Student: What is the target, and where does the antibody sit on it?

Tutor: It is a CHC2 zinc finger domain-containing protein from Helicobacter pylori, possibly just one domain. The site spans helix, strand and loop residues. All structures and outcomes here are computed predictions, not measurements.

Student: The target sequence is: MIINFEGLKNIVSVVDVVEKYLDLHKCGANLKACCPFHDERSASFFISQEKNLFKCFGCGVSGDAFKFLQEFKKISFTEAIQEIASMYNYPLEYDNNEEKQEKKG

The starting Fv is: VH: EVQLQQSGGELAKPGASVKMSCKSSGYTDTHYFIHWAKQAAGAGLEWIGYIRMSSGTTAYNAAFKGKATLAADKSSSTAYMAAAALTSEDSAVYYCARETQYGETYWGQGTTLTVSS VL: DVLMTQAPLTLPVSLGDQASISCRSSQALRVGDLFGDLEWYLQKPGQSPALLIYKISNRFSGVPDRFSGSGSGTDFTLKISRVEAEDLGVYYCFQSIFLPGTFGGGTKLEIK

In silico complex, binder last:
Amino acid sequence: MIINFEGLKNIVSVVDVVEKYLDLHKCGANLKACCPFHDERSASFFISQEKNLFKCFGCGVSGDAFKFLQEFKKISFTEAIQEIASMYNYPLEYDNNEEKQEKKG
Amino acid sequence: EVQLQQSGGELAKPGASVKMSCKSSGYTDTHYFIHWAKQAAGAGLEWIGYIRMSSGTTAYNAAFKGKATLAADKSSSTAYMAAAALTSEDSAVYYCARETQYGETYWGQGTTLTVSS
Amino acid sequence: DVLMTQAPLTLPVSLGDQASISCRSSQALRVGDLFGDLEWYLQKPGQSPALLIYKISNRFSGVPDRFSGSGSGTDFTLKISRVEAEDLGVYYCFQSIFLPGTFGGGTKLEIK
Repeated sequence: MIINFEGLKNIVSVVDVVEKYLDLHKCGANLKACCPFHDERSASFFISQEKNLFKCFGCGVSGDAFKFLQEFKKISFTEAIQEIASMYNYPLEYDNNEEKQEKKG
Repeated sequence: EVQLQQSGGELAKPGASVKMSCKSSGYTDTHYFIHWAKQAAGAGLEWIGYIRMSSGTTAYNAAFKGKATLAADKSSSTAYMAAAALTSEDSAVYYCARETQYGETYWGQGTTLTVSS
Repeated sequence: DVLMTQAPLTLPVSLGDQASISCRSSQALRVGDLFGDLEWYLQKPGQSPALLIYKISNRFSGVPDRFSGSGSGTDFTLKISRVEAEDLGVYYCFQSIFLPGTFGGGTKLEIK
């Protein structure tokens, strides 16, 4: 089990993560893009910077930076944590047995 | 504290081009926009466009497409606006404004462009 | 383009008066149930525009609490509870929910 996830969650920006993959455009004080999770041409993917969350009104997918990576790269929550931690040079701390068990779900 | 320094006033002839700059100091973050706006003498404000400093992504008011070109130099925290094929209708004060990730804006002092026939 | 209509165009006041400025948009300034947005600016004589209110009702740092913004959808209001000499100038609303960003035509607050 990753035991220091809350520290990472407190520093992670959904904008930082999403902007590696999508061009973000201004929408008021917030941002928008074409949704990567369904095939539409209109910008239906929005980021609330204050809430640090995204929502697509086309397909209904919403969540934080970790959810974005899970859906975008089709990876597990644990894999998303590991990738985002690498982006932030955040040293993850593990319970000795949990890392081996995460692949079974 | 964010401060914006715009380049000095310009006097141009019809048909010429100009390039204005907008330098940000107190730089600590890359997730911001630089907006540009026009204000002709005695007139209101007109939004020209923005550039997102982190990505270089631009958006333009269609009224200024082909007239204005926005660019940025991240290493010097400077945004640029070039205006081409100038006419007397381009005479105005041009403002840049920095928008933070929180939606707050800070404005430069303005650059006056005078296009004389 | 979203049309932003301000009223009144000129607002003569005495110092100490209450003042109210209206801004109406041709489209609702919101994204579903996620957020809305509108900004208010003051341009004092001879100066650059300065932010007063962002996100409809948030006062920018250093803006006195006699300024308040309210509204939703297409109807927005800036109120000044007690006008001071430093409040004189032209007020603009601005939206950027829809591109291009558009300003209102301005409201000049001036002494009677």

Numbering is sequential along each chain, and residues without VH or VL belong to the target. The first variant has VH T57→V and VL V31→I. The threonine rests on H25, the valine on F46 and F57. What happens?

Tutor: The pair is predicted to be tolerated, with little change, so the start remains the running best. Both keep their partners, while VH V57 adds D23 and VL I31 adds C27.

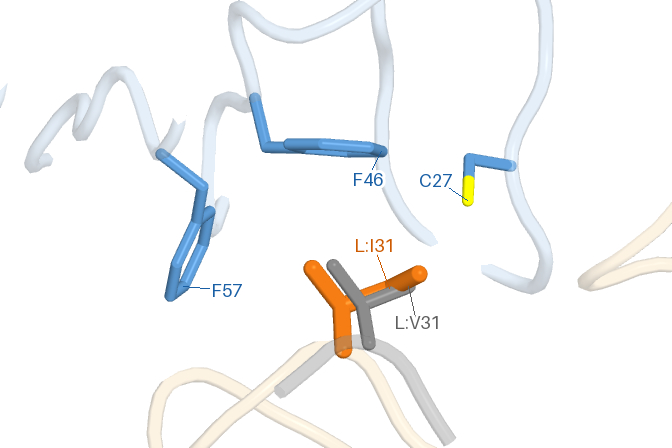
VL V31→I beside C27, F46 and F57, with the old side chain gray, the new one orange and target residues blue. Here and below, any dashes link polar atoms that lie close in one sampled model; a bond that most other predictions lack is treated as absent in the text.

Student: And VH S54→D with VL K55→Y? The serine hydrogen-bonds to E19; the lysine touches A29 and forms a salt bridge with E50.

Tutor: The modelled interaction gets much weaker, and no reliable pose emerges. Aspartate may repel E19, and tyrosine cannot form the salt bridge; either could be responsible.

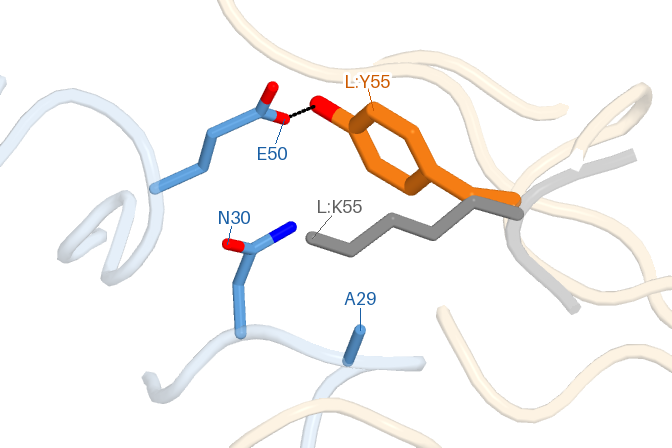
VL K55→Y with target A29, N30 and E50.

Student: What about VH Y50→L and VL L34→V? The tyrosine lies against K26 and hydrogen-bonds to its backbone and to H25. The leucine touches F57.

Tutor: This is expected to be a far weaker binder. VL V34 still reaches F57 and VH L50 touches K26, but both hydrogen bonds vanish, along with VH T57's contact with H25. Losing the tyrosine is the likelier cause.

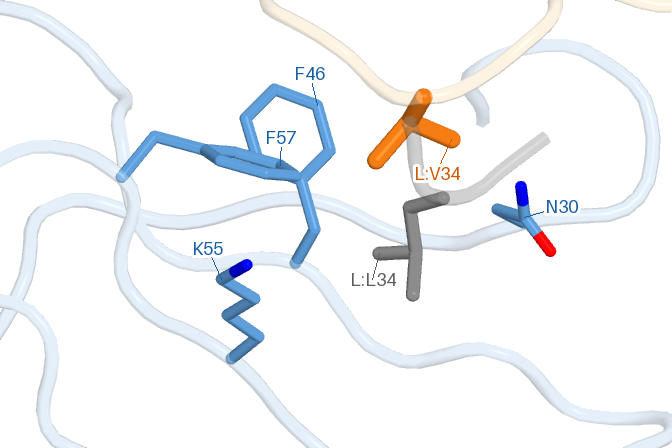
VL L34→V with target N30, F46, K55 and F57.

Student: Take VL G32→R, D33→N, L34→I and I97→R together. In order, these graze F57, pair with target K55, and touch F57 and C27.

Tutor: They are predicted to be very damaging. VL I34 and VL R97 keep those contacts, but the salt bridge goes, VL R32 finds no steady partner, and VL V31 leaves F46 and F57. Swapping negative charge for positive near target K55 may hurt.

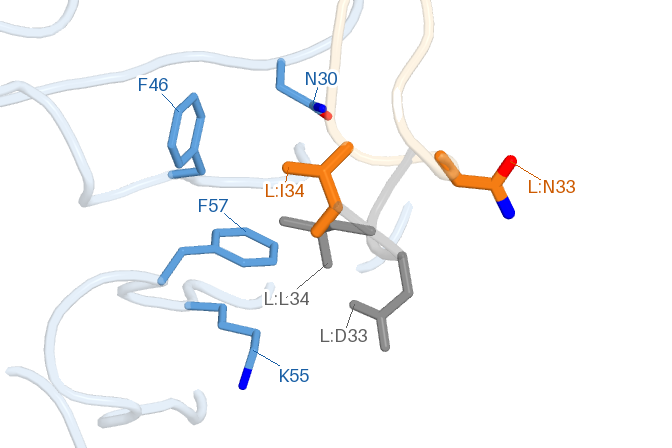
VL L34→I and VL D33→N with target N30, F46, K55 and F57.

Student: How do VL D37→E and VL K55→M fare? The aspartate touches G28 and hydrogen-bonds to the A29 backbone; the lysine pairs with E50.

Tutor: The modelled interaction gets far weaker, leaving no trustworthy pose. That now accompanies both replacements of VL K55, suggesting its charge matters, though neither comes alone.

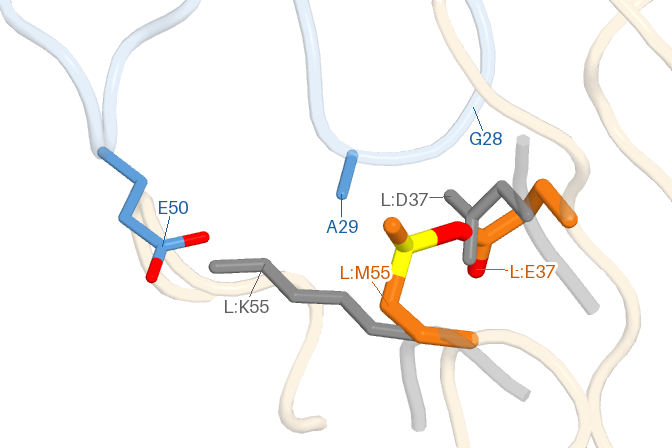
VL D37→E and VL K55→M with target G28, A29 and E50.

Student: Suppose VH S54→K, at the serine bonded to E19, joins VH G103→W, at a glycine skimming A29?

Tutor: They are predicted to be tolerated, leaving the running best unchanged. The lysine forms a salt bridge with D16; the tryptophan lies against A29 and E50 and bonds to the A29 backbone. VH E99 and VL S96 each lose an interaction with K26, perhaps cancelling those gains.

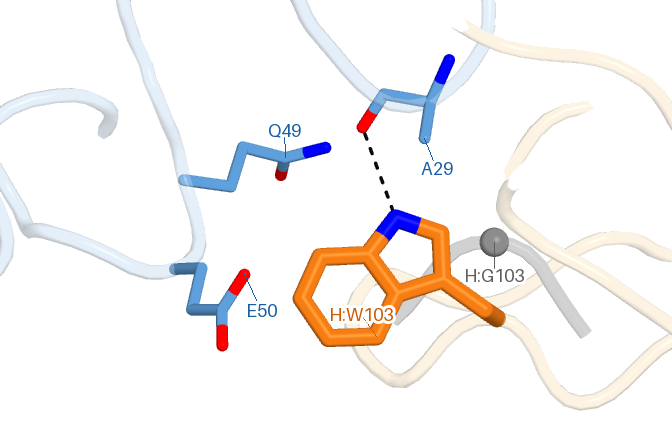
VH G103→W with target A29, Q49 and E50.

Student: VH T57→V returns, at the threonine on H25, with VL L99→E, where leucine has no steady contact. What then?

Tutor: This variant is expected to be a stronger binder and becomes the running best. The valine again covers D23 and H25, while the glutamate has no consistent partner. Since valine brought no net gain alongside VL V31→I, the glutamate may help, though the contacts don't show how.

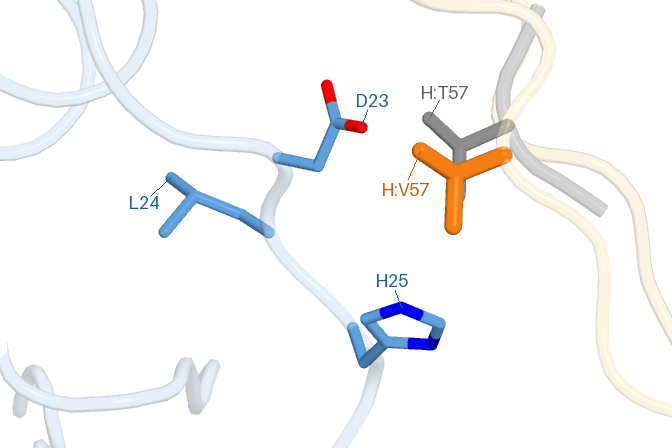
VH T57→V with target D23, L24 and H25.

Student: What of VH E99→M with VL D37→E? The glutamate forms a salt bridge with K26; the aspartate meets G28 and the A29 backbone.

Tutor: The modelled interaction gets weaker. VL E37 keeps those contacts and adds a hydrogen bond to N30, but methionine merely rests against K26. The lost charge pair probably outweighs the addition.

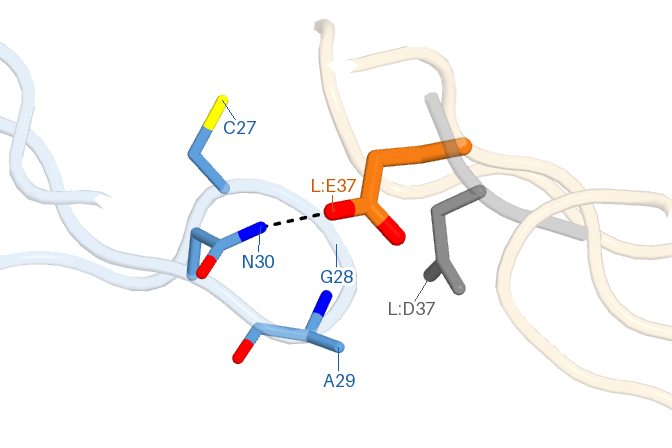
VL D37→E with target C27, G28, A29 and N30.

Student: And VH Q101→R with VL S96→D? The glutamine's backbone bonds to Q49; the serine hydrogen-bonds to K26 and, backbone to backbone, G28.

Tutor: The pair is predicted to be advantageous, and both are carried forward. Arginine adds a hydrogen bond to S13 and a salt bridge with D16. Aspartate gives K26 a second acidic partner and bonds further to G28. Both complement target charges, so either may contribute.

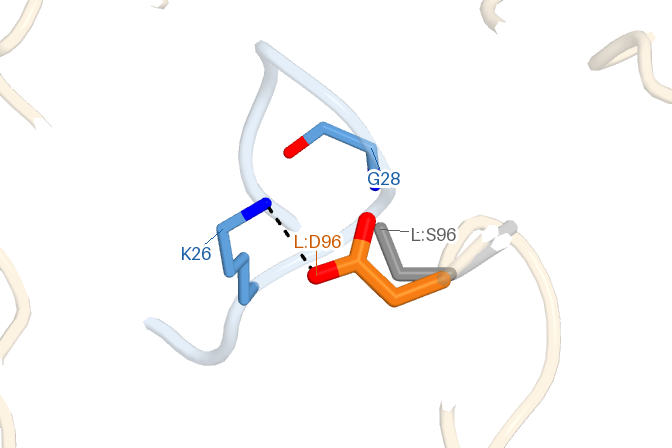
VL S96→D with target K26 and G28.

Student: Consider VL L34→G, D37→S, N58→D and I97→M. The leucine touches F57 and now bonds through its backbone to K51, the aspartate meets G28 and A29, the asparagine has no steady partner, and the isoleucine touches C27.

Tutor: The modelled interaction gets stronger, making this the running best. Yet VL G34 and VL D58 have no steady contacts, VL S37 keeps only G28, and VL M97 just brushes C27 and G28. The loop may settle differently, since VL V31 gains C27, VL D33 gains F57 and VL F35 gains A29, although other contacts lapse.

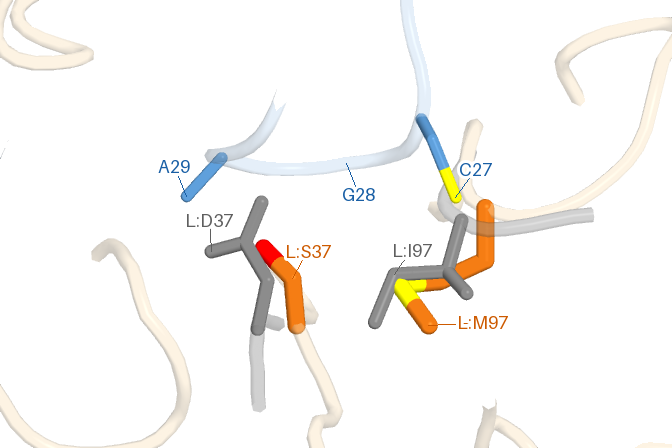
VL I97→M and VL D37→S with target C27, G28 and A29.

Student: What if VH R101→Q and VL S37→D restore the original residues? The arginine engages S13, D16 and Q49, the serine G28.

Tutor: That is expected to be a weaker binder. Glutamine only grazes Q49. Aspartate regains its bond to A29, but the three new VL loop contacts disappear. Either loss could explain it.

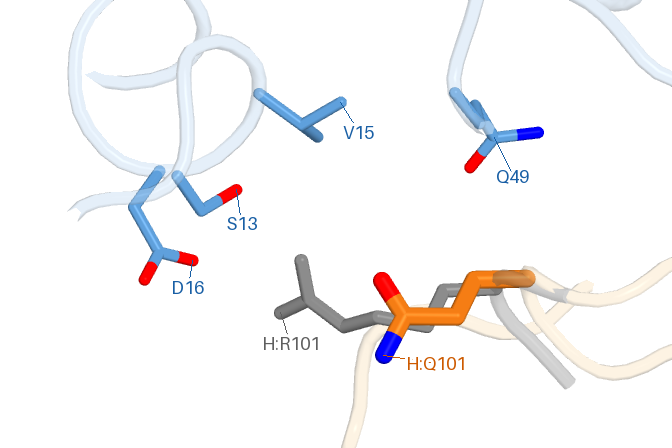
VH R101→Q with target S13, V15, D16 and Q49.

Student: How about VH F33→Y and VH S55→Y? The phenylalanine sits against K26 and L31; the serine is faintly in touch with E19 and D23.

Tutor: The combination is predicted to be severely damaging. VH Y55 reaches D16 and E19, but VH Y33 loses L31, VH Y50 loses its bond to K26, and VH V57 leaves D23 and H25. Added bulk may displace the binder.

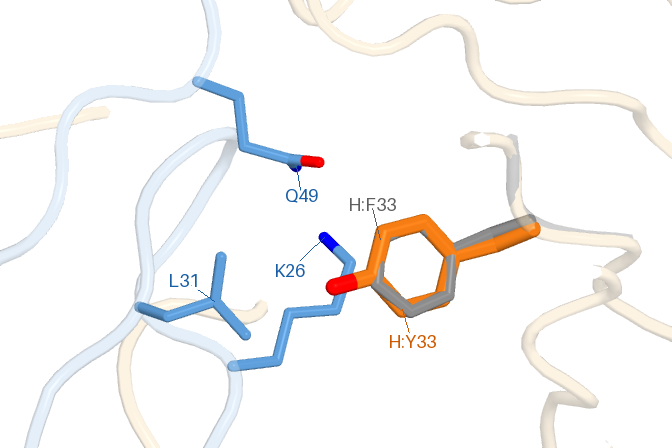
VH F33→Y with target K26, L31 and Q49, the old binder overlaid on the new pose.

Student: And VH Y50→F with VL G32→P? The tyrosine lies against K26 and bonds to its backbone; the glycine grazes F57.

Tutor: The modelled interaction gets weaker, and the pose moves. Proline meets F46 and F57, while phenylalanine touches K26 without the hydrogen bond. As with leucine, the missing hydroxyl may matter, though proline could also reshape its loop.

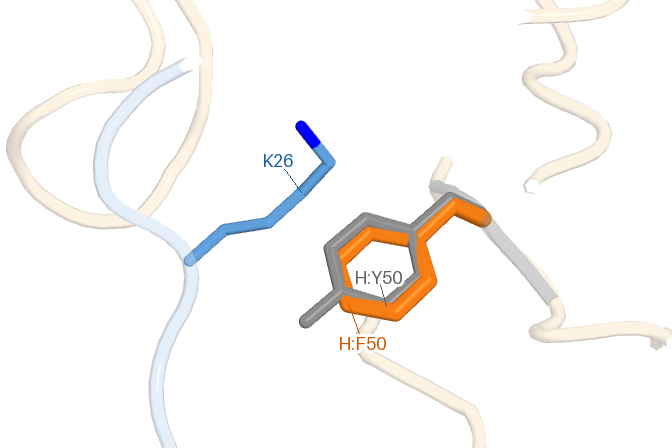
VH Y50→F with target K26, the old binder overlaid on the new pose.

Student: What follows from VH F33→Q and VL E99→H? The ring contacts K26 and L31; the glutamate now skims H25.

Tutor: A much weaker binder is expected. Histidine has no steady partner, and glutamine keeps K26 but loses L31. Both replacements of VH F33 give up L31, hinting that this nonpolar contact matters.

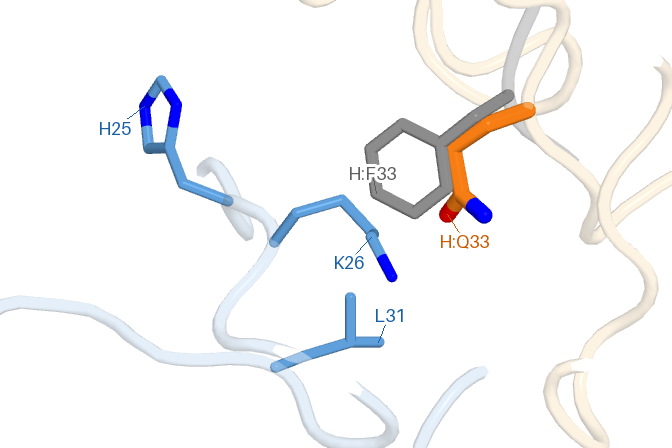
VH F33→Q with target H25, K26 and L31.

Student: And VH V57→S with VL S37→D? The valine covers D23 and H25, and the serine touches G28.

Tutor: They are predicted to be highly damaging. Aspartate recovers the A29 bond, but VH S57 loses both partners, and VH S54's bond to E19 and VH R101's to S13 disappear. Serine may be too small here, though aspartate could share the blame.

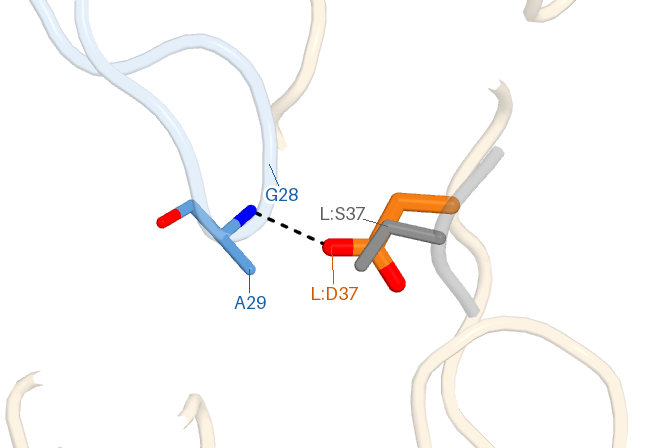
VL S37→D with target G28 and A29.

Student: Which design is best overall?

Tutor: The one carrying VH T57→V and Q101→R, plus VL L34→G, D37→S, N58→D, S96→D, I97→M and L99→E. It is expected to be a far stronger binder than the start, with a confidently modelled interface.

Its sequence is: VH: EVQLQQSGGELAKPGASVKMSCKSSGYTDTHYFIHWAKQAAGAGLEWIGYIRMSSGVTAYNAAFKGKATLAADKSSSTAYMAAAALTSEDSAVYYCARETRYGETYWGQGTTLTVSS VL: DVLMTQAPLTLPVSLGDQASISCRSSQALRVGDGFGSLEWYLQKPGQSPALLIYKISDRFSGVPDRFSGSGSGTDFTLKISRVEAEDLGVYYCFQDMFEPGTFGGGTKLEIK

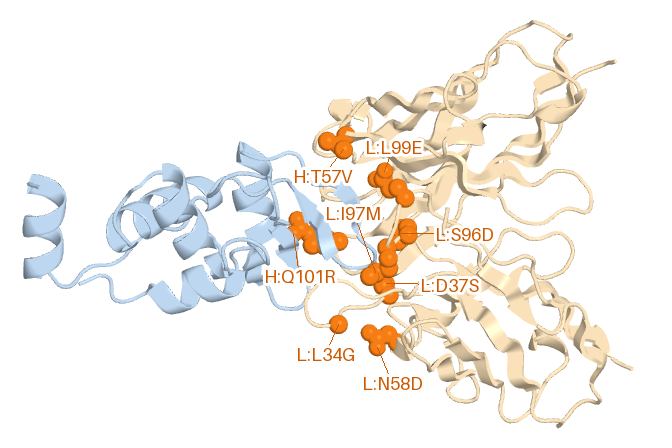
The final complex, target pale blue and binder pale orange, with side chains that differ from the start as orange spheres.

Student: So what does this target want?

Tutor: Mutations always come in groups, so individual roles are inferred. The predictions favor surrounding K26 with acids at VH 99 and VL 96, phenylalanine at VH 33, which also reaches L31, and tyrosine at VH 50 for the backbone bond. They favor arginines at VH 52 and 101 facing E19 and D16, lysine at VL 55 facing E50, and aspartate at VL 33 facing target K55. Valine suits VH 57 beside H25, nonpolar VL 31 and 35 cover the C27–N30 stretch, and serine fits VL 37 in the final loop. They disfavor removing those charge pairs, placing an acid near E19, shrinking VH 57 and replacing either VH aromatic, even when new contacts appear elsewhere.